Mutating a minibinder along the strands of a Burkholderia adhesin domain

A tyrosine, the next-to-last residue of its chain, marks one end of a long binding site on a fimbrial-type adhesion domain-containing protein from Burkholderia ubonensis. From there the site runs between two of the target's strands, with hydrophobic side chains along its floor and polar ones at its edges. The binder was a 75-residue minibinder. All the structures and effects on binding described here came from a prediction model, and none was measured in a laboratory.

Target sequence: MLVAFGLPLASLQAAHAADDSGTVHFNGKVLANTCTLVANQINVDMGSVLAKDFKTAGTSGPNHDVPIQLTGCGSETTGATVTFKGTGDDVKPDYLKVGTGAADDATGIGIELLDKNNTEVALNQPSIDYGLKEGNNDLLFKARYISTAANVTAGNANSEAQFDIQYR

Starting binder sequence: STTRGFLFIPPDEDPDNLLVLMLNFGRRLKEEGEDADEIIEIIIEFEEEYDFSEFEKELTPDQKEMLEIVKARAQ

Predicted structure:
């Protein structure tokens, strides 16, 4: 005859604590104030210019479009500035320097950047504010050759810059 | 918040001259401690379009160094 020591079955009903807690629900949306470049590389064909046409310093060639195209601009996008960053001309640092430093580079000439109002955009300085709308936007800039000397010499007049778009 | 792009003003339509501009710009970005990944990807795509094997012999040492970085990335 085995004597089983039975544990008393005590039902411990857990006391339900009064439910004084609330739930906080956070609802919201993160909105964009940025855009996407359609093309992150822009090649501008400036054509050829004749050195003889630049008879005094500050003579300019024709304008060429520099179209910065934006897509997917968010609902909070209201404006932007553009800064072109590059190597400044030795005489006029606000102008983009031409050539690679080679002996066959053009001399006495640089590249001036212009905004939509045909006002100079100094290299390494922000442009005027361009108003933006949601979706697609075009930020038109222009480039032109401009002499820095009375004697422009023929040669390579290539150049390059980075541009940064700052949204507000 | 910012977005970055690149402007090239090539002297002509010769792809050799555009490659030089791209390499010089990539080198300048790296010298300034900036991110060059985007220009490297652009150069990789450009080398897929054109055969530069003869022109590469005419590059400067600094341009060749930059091109070796590009080619290592492309592998």
């Amino acid at each position: 005859m085995l004597v089983a020591f039975g544990l008393p079955l005590a039902s411990l009903q857990a006391a339900h604590a009064a439910d004084d807690s609330g739930t906080v629900h956070f609802n919201g949306k993160v909105l964009a104030n940025t855009c996407t470049l359609v093309a992150n590389q822009i090649n501008v064909d400036m054509g050829s210019v004749l050195a003889k046409d630049f008879k005094t310093a500050g003579t300019s060639g024709p304008n060429h479009d520099v179209p910065i195209q934006l897509t997917g601009c968010g609902s909070e996008t209201t404006g932007a500035t553009v800064t072109f960053k590059g190597t400044g001309d030795d005489v006029k640092p606000d102008y983009l320097k031409v050539g690679t430093g080679a002996a066959d580079d053009a001399t006495g000439i640089g590249i001036e950047l212009l905004d939509k109002n045909n006002t100079e955009v100094a290299l390494n300085q922000p442009s005027i504010d361009y108003g933006l709308k949601e979706g697609n936007n075009d930020l038109l800039f222009k480039a032109r050759y401009i002499s820095t000397a009375a004697n422009v010499t023929a040669g390579n007049a290539n150049s390059e810059a980075q541009f940064d778009i700052q949204y507000r | 918040s910012t977005t970055r792009g690149f402007l090239f003003i090539p002297p002509d339509e010769d792809p050799d001259n555009l490659l030089v501009l791209m390499l010089n710009f990539g080198r300048r970005l790296k010298e300034e401690g900036e991110d060059a990944d985007e220009i490297i990807e652009i150069i990789i795509e450009f080398e897929e379009e054109y055969d530069f094997s003869e022109f590469e012999k005419e590059l400067t040492p600094d341009q060749k160094e930059m091109l070796e970085i590009v080619k290592a990335r492309a592998q």

In the starting design, the binder's N-terminal strand lay along this site, making backbone hydrogen bonds to the target's N40, I42 and V44 on one side and S159, A161, F163 and I165 on the other. Its T3 met that tyrosine, Y167, while its first helix rested against the target's N158 to Q162. Each trial mutated the best design so far, called the working design, and was compared with it.

Trial 1. The mutation F25L shrank a side chain in the binder's first helix, where the phenylalanine had rested on the target's E160, A161 and Q162. With it introduced, what the model showed was much tighter binding. The leucine stayed against E160 and A161 but left Q162, which gained a hydrogen bond from the binder's E34. A smaller hydrophobic group may have covered this patch well enough while leaving the glutamine room for a polar partner. F25L entered the working design.

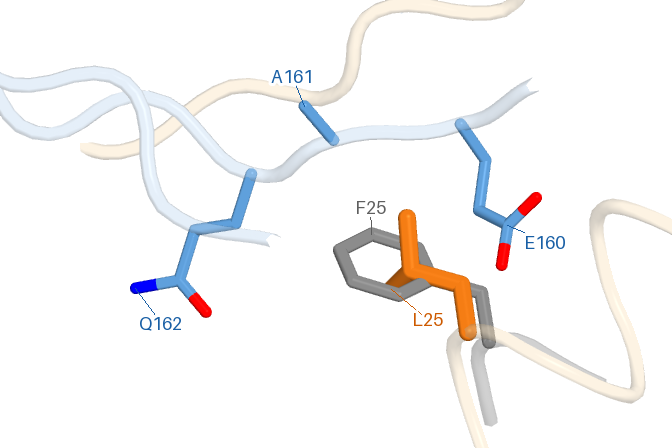
F25L beside the target's E160, A161 and Q162, with the old side chain gray, the new one orange and target residues blue. Each close-up shows one of several predicted models, with close polar atoms joined by dashes; the description keeps to bonds found in a majority of the models.

Trial 2. F6A, L7H and N17H were made together. In the binder's strand, F6 had made backbone hydrogen bonds to the target's N40 and I42 and leaned on Q162, while L7 had nestled among the target's I42, V44, V66, F84 and A161. The binder's N17, in the first helix, had only grazed N158. Predicted binding with these mutations worsened sharply, and the model could not place the binder with confidence. A polar histidine in a hydrophobic pocket is a plausible cause, but none of the mutations was tried alone. All were dropped.

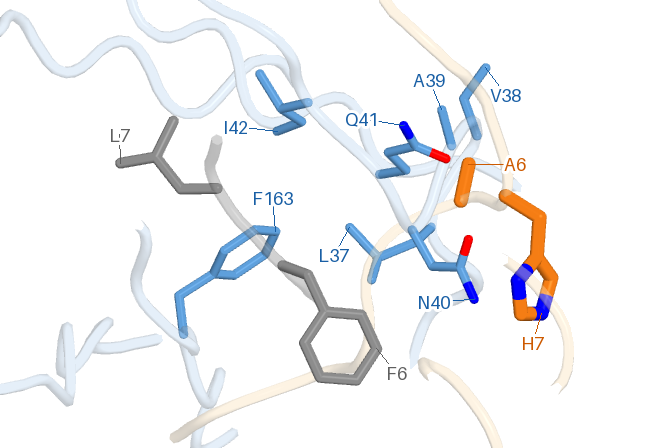
L7H and F6A laid onto the working design's pose, near the target's L37 to I42 and F163.

Trial 3. F6W enlarged the binder's aromatic ring next to the target's Q162, at a position whose backbone paired with the target's N40 and I42. The binder's predicted affinity held steady through this change. Tryptophan preserved those contacts and also packed against N40, but the binder's E34 lost its hydrogen bond to Q162 and the binder's own I42 left the target's Q41. There seemed to be room for a larger ring, with gains and losses perhaps cancelling. The working design kept F6.

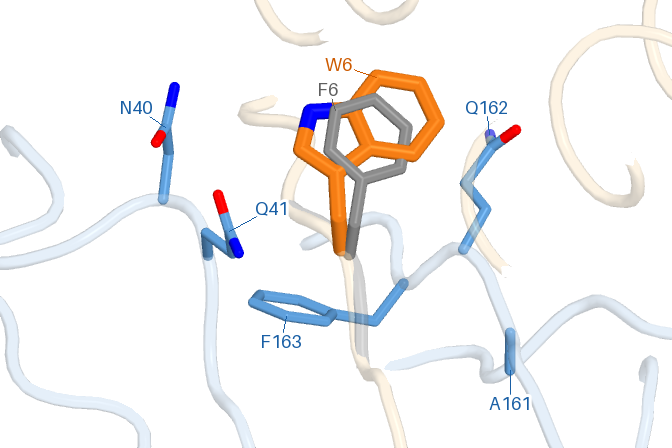
F6W with the target's N40, Q41 and A161 to F163.

Trial 4. L21R put a positive charge in the binder's first helix, where leucine had lain across the target's N158, S159 and E160. Modelled binding of the target deteriorated greatly, and no reliable arrangement of the complex emerged. An arginine near E160 might look like a ready salt bridge, but a long, charged side chain is costly to shield from water and probably fitted poorly where the helix met the target. L21 stayed.

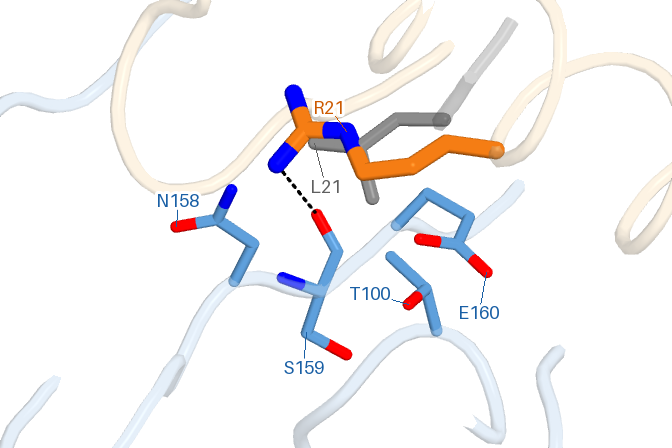
L21R with the target's T100, N158, S159 and E160.

Trial 5. L7V shortened the binder side chain that had reached into the pocket formed by the target's I42, V44, V66, F84 and A161. This variant was predicted to bind less tightly than the working design. Valine held the backbone hydrogen bond to A161, still touched V66 and F84, and picked up F163, but it no longer packed against I42, V44 or A161. Being hydrophobic was apparently not enough, and the shorter side chain likely left part of the pocket empty. The mutation was discarded.

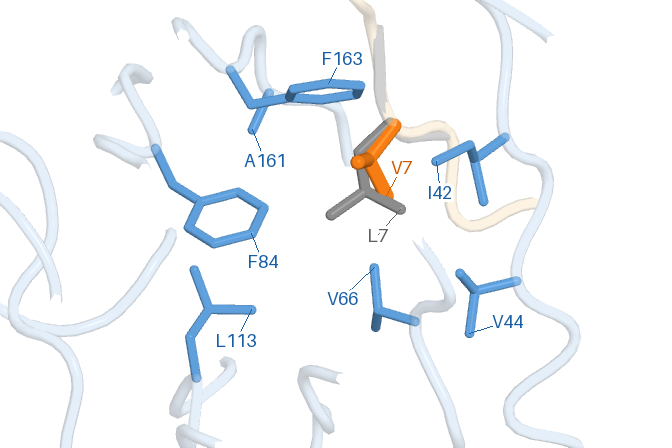
L7V among the target's I42, V44, V66, F84, L113, A161 and F163.

Trial 6. R4H replaced an arginine in the binder's strand that had lain against the target's Q162. Once it was introduced, the prediction was for looser binding. The histidine made hydrogen bonds to the target's Q162 and D164, yet the binder's E34 lost its own bond to Q162, and its L7 stopped packing on A161. New hydrogen bonds near the surface compete with water, and these may have been worth less than the contacts that disappeared. R4 was retained.

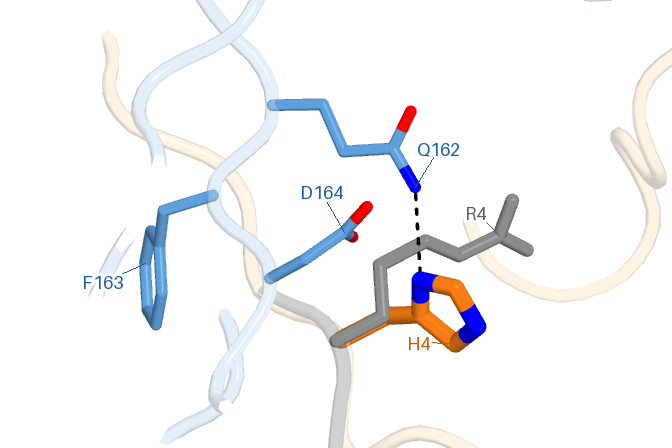
R4H next to the target's Q162, F163 and D164.

Trial 7. R4Y, G5H and L29F brought rings into the binder's strand and first helix. R4 had rested on the target's Q162, G5 had paired through its backbone with F163, and L29 had just brushed Q162. Computed binding with this set worsened drastically, leaving the binder's position uncertain. Glycine has no side chain, so a histidine in its place could have crowded the paired strands, though the trial could not separate this from the other mutations. None was carried forward.

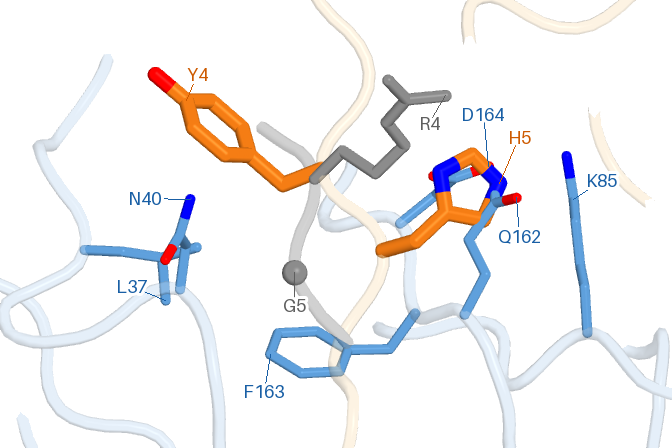
R4Y and G5H laid onto the working design's pose, with the target's L37, N40, K85 and Q162 to D164.

Trial 8. F8H exchanged one ring for another in the binder's strand. The phenylalanine had packed against the target's Q41 and E160 while its backbone bonded to the target's I42 and V44. With the binder modified this way, its predicted affinity fell steeply, and the model found no dependable placement. Although Q41 and E160 have polar tips, their carbon stems offer a surface for packing, which the smaller, more polar histidine probably covered less well. F8 remained.

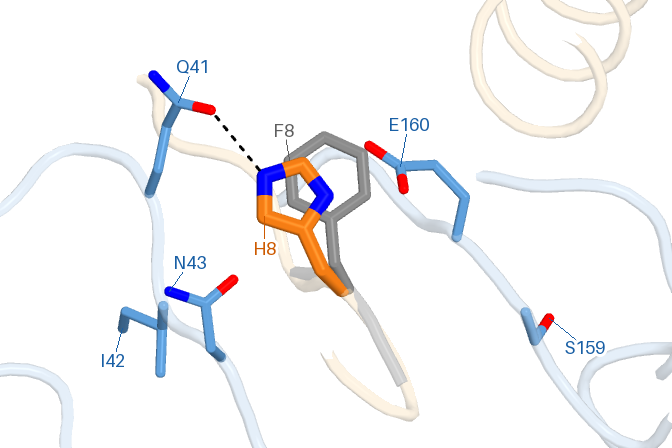
F8H with the target's Q41, I42, N43, S159 and E160.

Trial 9. G5L added a side chain where the binder's glycine had met the target through backbone hydrogen bonding to F163. Binding after this mutation deteriorated severely in the prediction, with no convincing model of the complex. This time the glycine was changed alone, so the loss could be tied to its position. The likely explanation, which also fits the histidine of trial 7, is that the strand lay too close to the target to admit a bulky group. The working design kept G5.

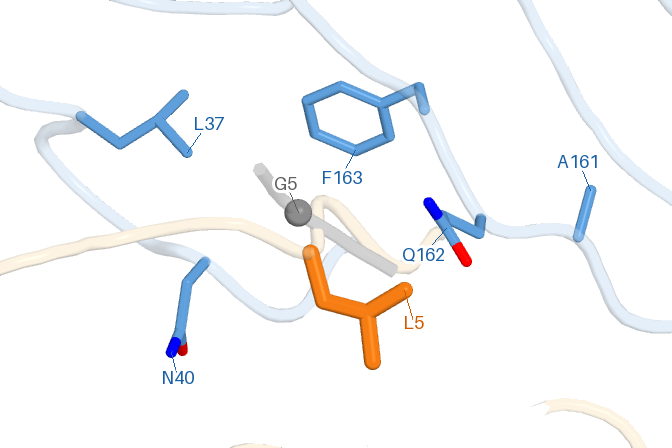
G5L laid onto the working design's pose, near the target's L37, N40 and A161 to F163.

Trial 10. L21N placed a small, neutral amide on the binder's first helix, in place of the leucine covering the target's N158, S159 and E160. By the model's estimate, this variant probably bound less tightly than the working design. Asparagine made a hydrogen bond to the backbone of S159 but gave up the leucine's packing. Taken with L21R, this uncertain result suggested that the patch preferred hydrophobic cover to a polar partner. L21N was set aside.

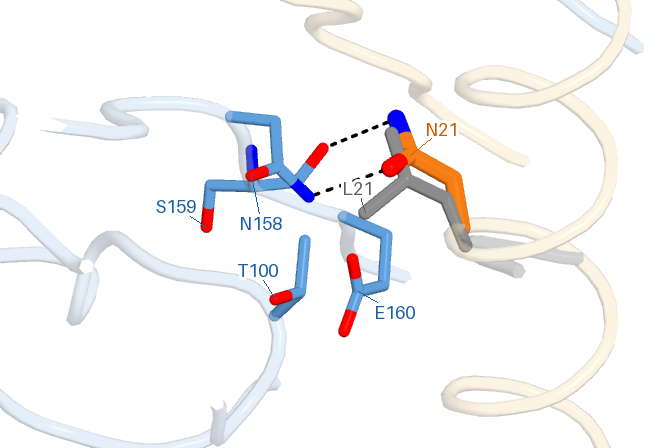
L21N with the target's T100, N158, S159 and E160.

Trial 11. P11D changed the loop just after the binder's strand, where proline had sat against the target's N158. Introducing it gave tighter predicted binding. The aspartate packed on the target's A157 and N158 and made hydrogen bonds to N158 and to the backbone of A157. Proline has neither a backbone NH nor a polar side chain, so aspartate was presumably a better match for this polar target loop. P11D joined F25L in the working design.

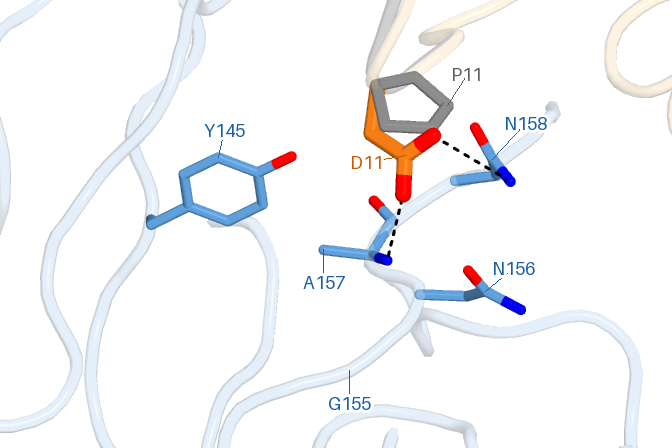
P11D near the target's Y145 and G155 to N158.

Trial 12. P61E altered the binder's fourth helix, at a position with no consistent contact with the target. Predicted binding with it held. The glutamate found no lasting partner either, as might be expected so far from the site. Elsewhere, the binder's S1 lost its backbone pairing with the target's Y167 and its R28 moved off G86, shifts that the local contacts do not explain. The working design was unchanged.

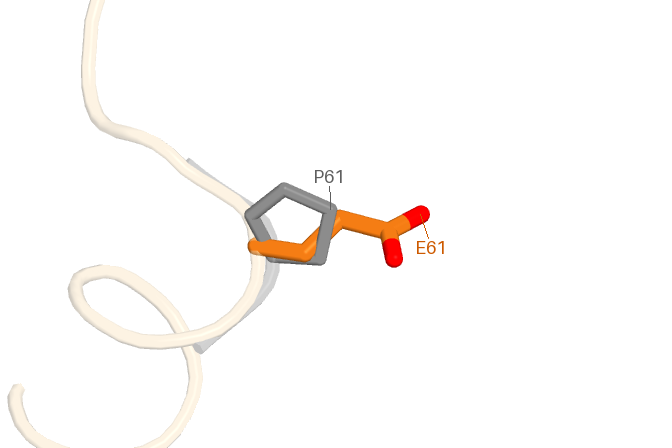
P61E, with no target residue close enough to be drawn.

Trial 13. T3Q, L7M and P10I were all in the binder's strand. T3 had hydrogen-bonded to the target's I165 and Y167, L7 had occupied the pocket around V66 and F84, and P10 had made only glancing contact with V44 and N158. Through these mutations, the binder's computed affinity rose. Q3 preserved the threonine's contacts. M7 kept the target's V44, V66 and F84 and reached L113, though it stopped packing on I42 and A161. I10 packed on N158 and formed a backbone hydrogen bond with V44. The binder's I9 also gained contact with V44, while its D11 left A157 for G47 and came near the like-charged D45. Methionine's reach and the backbone NH freed by removing proline could both have helped, but neither was tested separately. The whole set entered the working design.

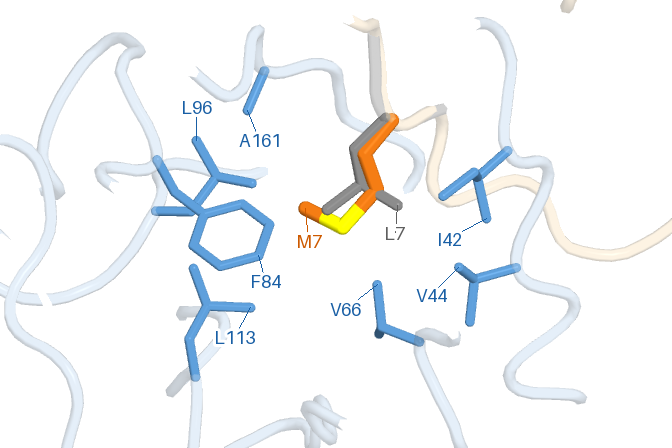
L7M among the target's I42, V44, V66, F84, L96, L113 and A161.

Trial 14. L29H made a position in the binder's first helix more polar, where leucine had scarcely reached the target's Q162. Modelled binding of the target deteriorated afterward. The histidine gained a hydrogen bond to Q162, and no contacts were lost elsewhere at the interface, so the contacts do not account for the result. One possibility is that leucine helped the binder's own packing. L29 was kept.

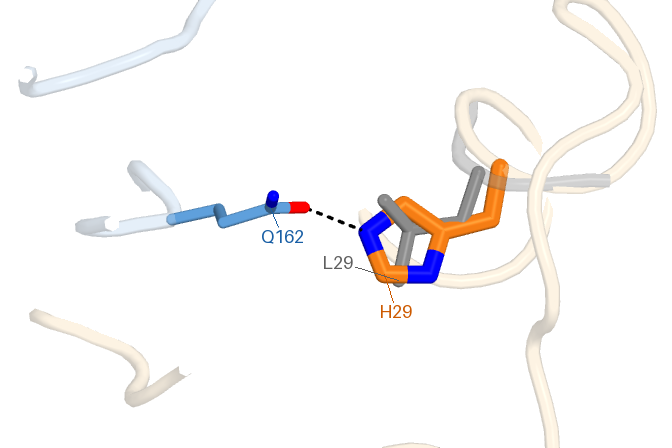
L29H beside the target's Q162.

Trial 15. F8Q removed the binder's ring from against the target's Q41 and E160, at a position paired through its backbone with the target's I42 and V44. The variant was expected to bind far less tightly than the working design. Glutamine maintained the pairing and hydrogen-bonded to Q41, and the binder's I10 added a backbone bond to M46. However, the ring's packing was gone, and the binder's M7 lost touch with L113. As with F8H, a polar group seemed a poor substitute for a broad hydrophobic face. F8 stayed in place.

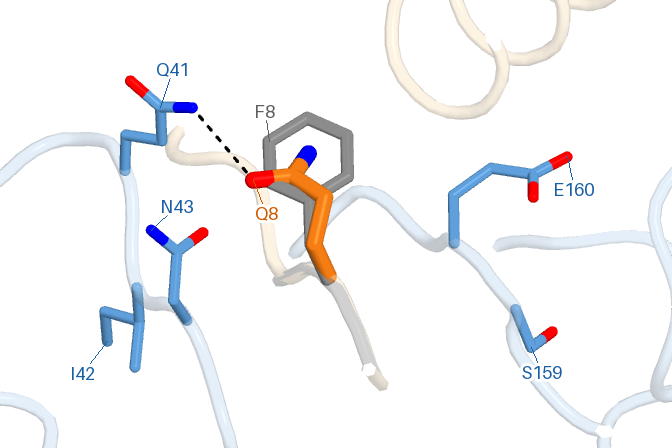
F8Q with the target's Q41, I42, N43, S159 and E160.

Trial 16. I10H, D11N and N17T were combined. The binder's I10 had paired with the target's V44 and packed on N158. Its D11 had touched G47 and made a backbone hydrogen bond to N158 while lying near D45, and its N17 had barely met N158. With these introduced, the model showed looser binding. H10 packed on the target's N43 and paired with both V44 and M46, N11 kept the aspartate's contacts without the charge repulsion, and T17 packed on N158. Meanwhile, the binder's M7 lost L113 and its I9 lost V44. That hydrophobic packing may have outweighed the gains, though no single mutation can be blamed. None was adopted.

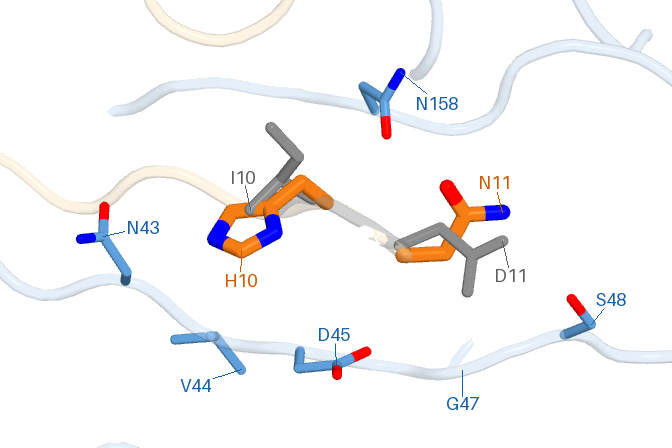
I10H and D11N with the target's N43, V44, D45, G47, S48 and N158.

The best design overall was the one from trial 13, carrying T3Q, L7M, P10I, P11D and F25L. It was predicted to bind far better than the starting design, with a confidently modelled interface.

Final binder sequence: STQRGFMFIIDDEDPDNLLVLMLNLGRRLKEEGEDADEIIEIIIEFEEEYDFSEFEKELTPDQKEMLEIVKARAQ

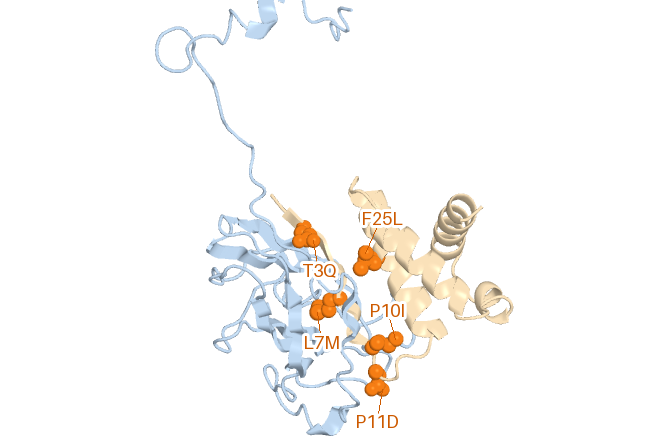
The whole final complex, with the target pale blue, the binder pale orange and the side chains that differ from the start as orange spheres.

For this target, the predictions favor a binder strand that pairs with both sides of the site and runs out to the target's Y167. Along that strand, they favor glycine at position 5, an aromatic ring at 6, and leucine or methionine at 7 to fill the pocket around the target's V66 and F84. Phenylalanine at 8 covered the target's Q41 and E160, and isoleucine at 9 lay against M46 and I111, though it was never varied. Aspartate did better than proline at 11, while isoleucine at 10 has support only as part of a combination. On the binder's first helix, the predictions favor leucine at 21, 25 and 29.

They argue against bulk at binder position 5, a shortened side chain at 7, polar replacements at 8, arginine or probably asparagine at 21, and histidine at 4 or 29. Even beside the target's polar residues, trading a packed side chain for a new hydrogen bond tended to weaken predicted binding.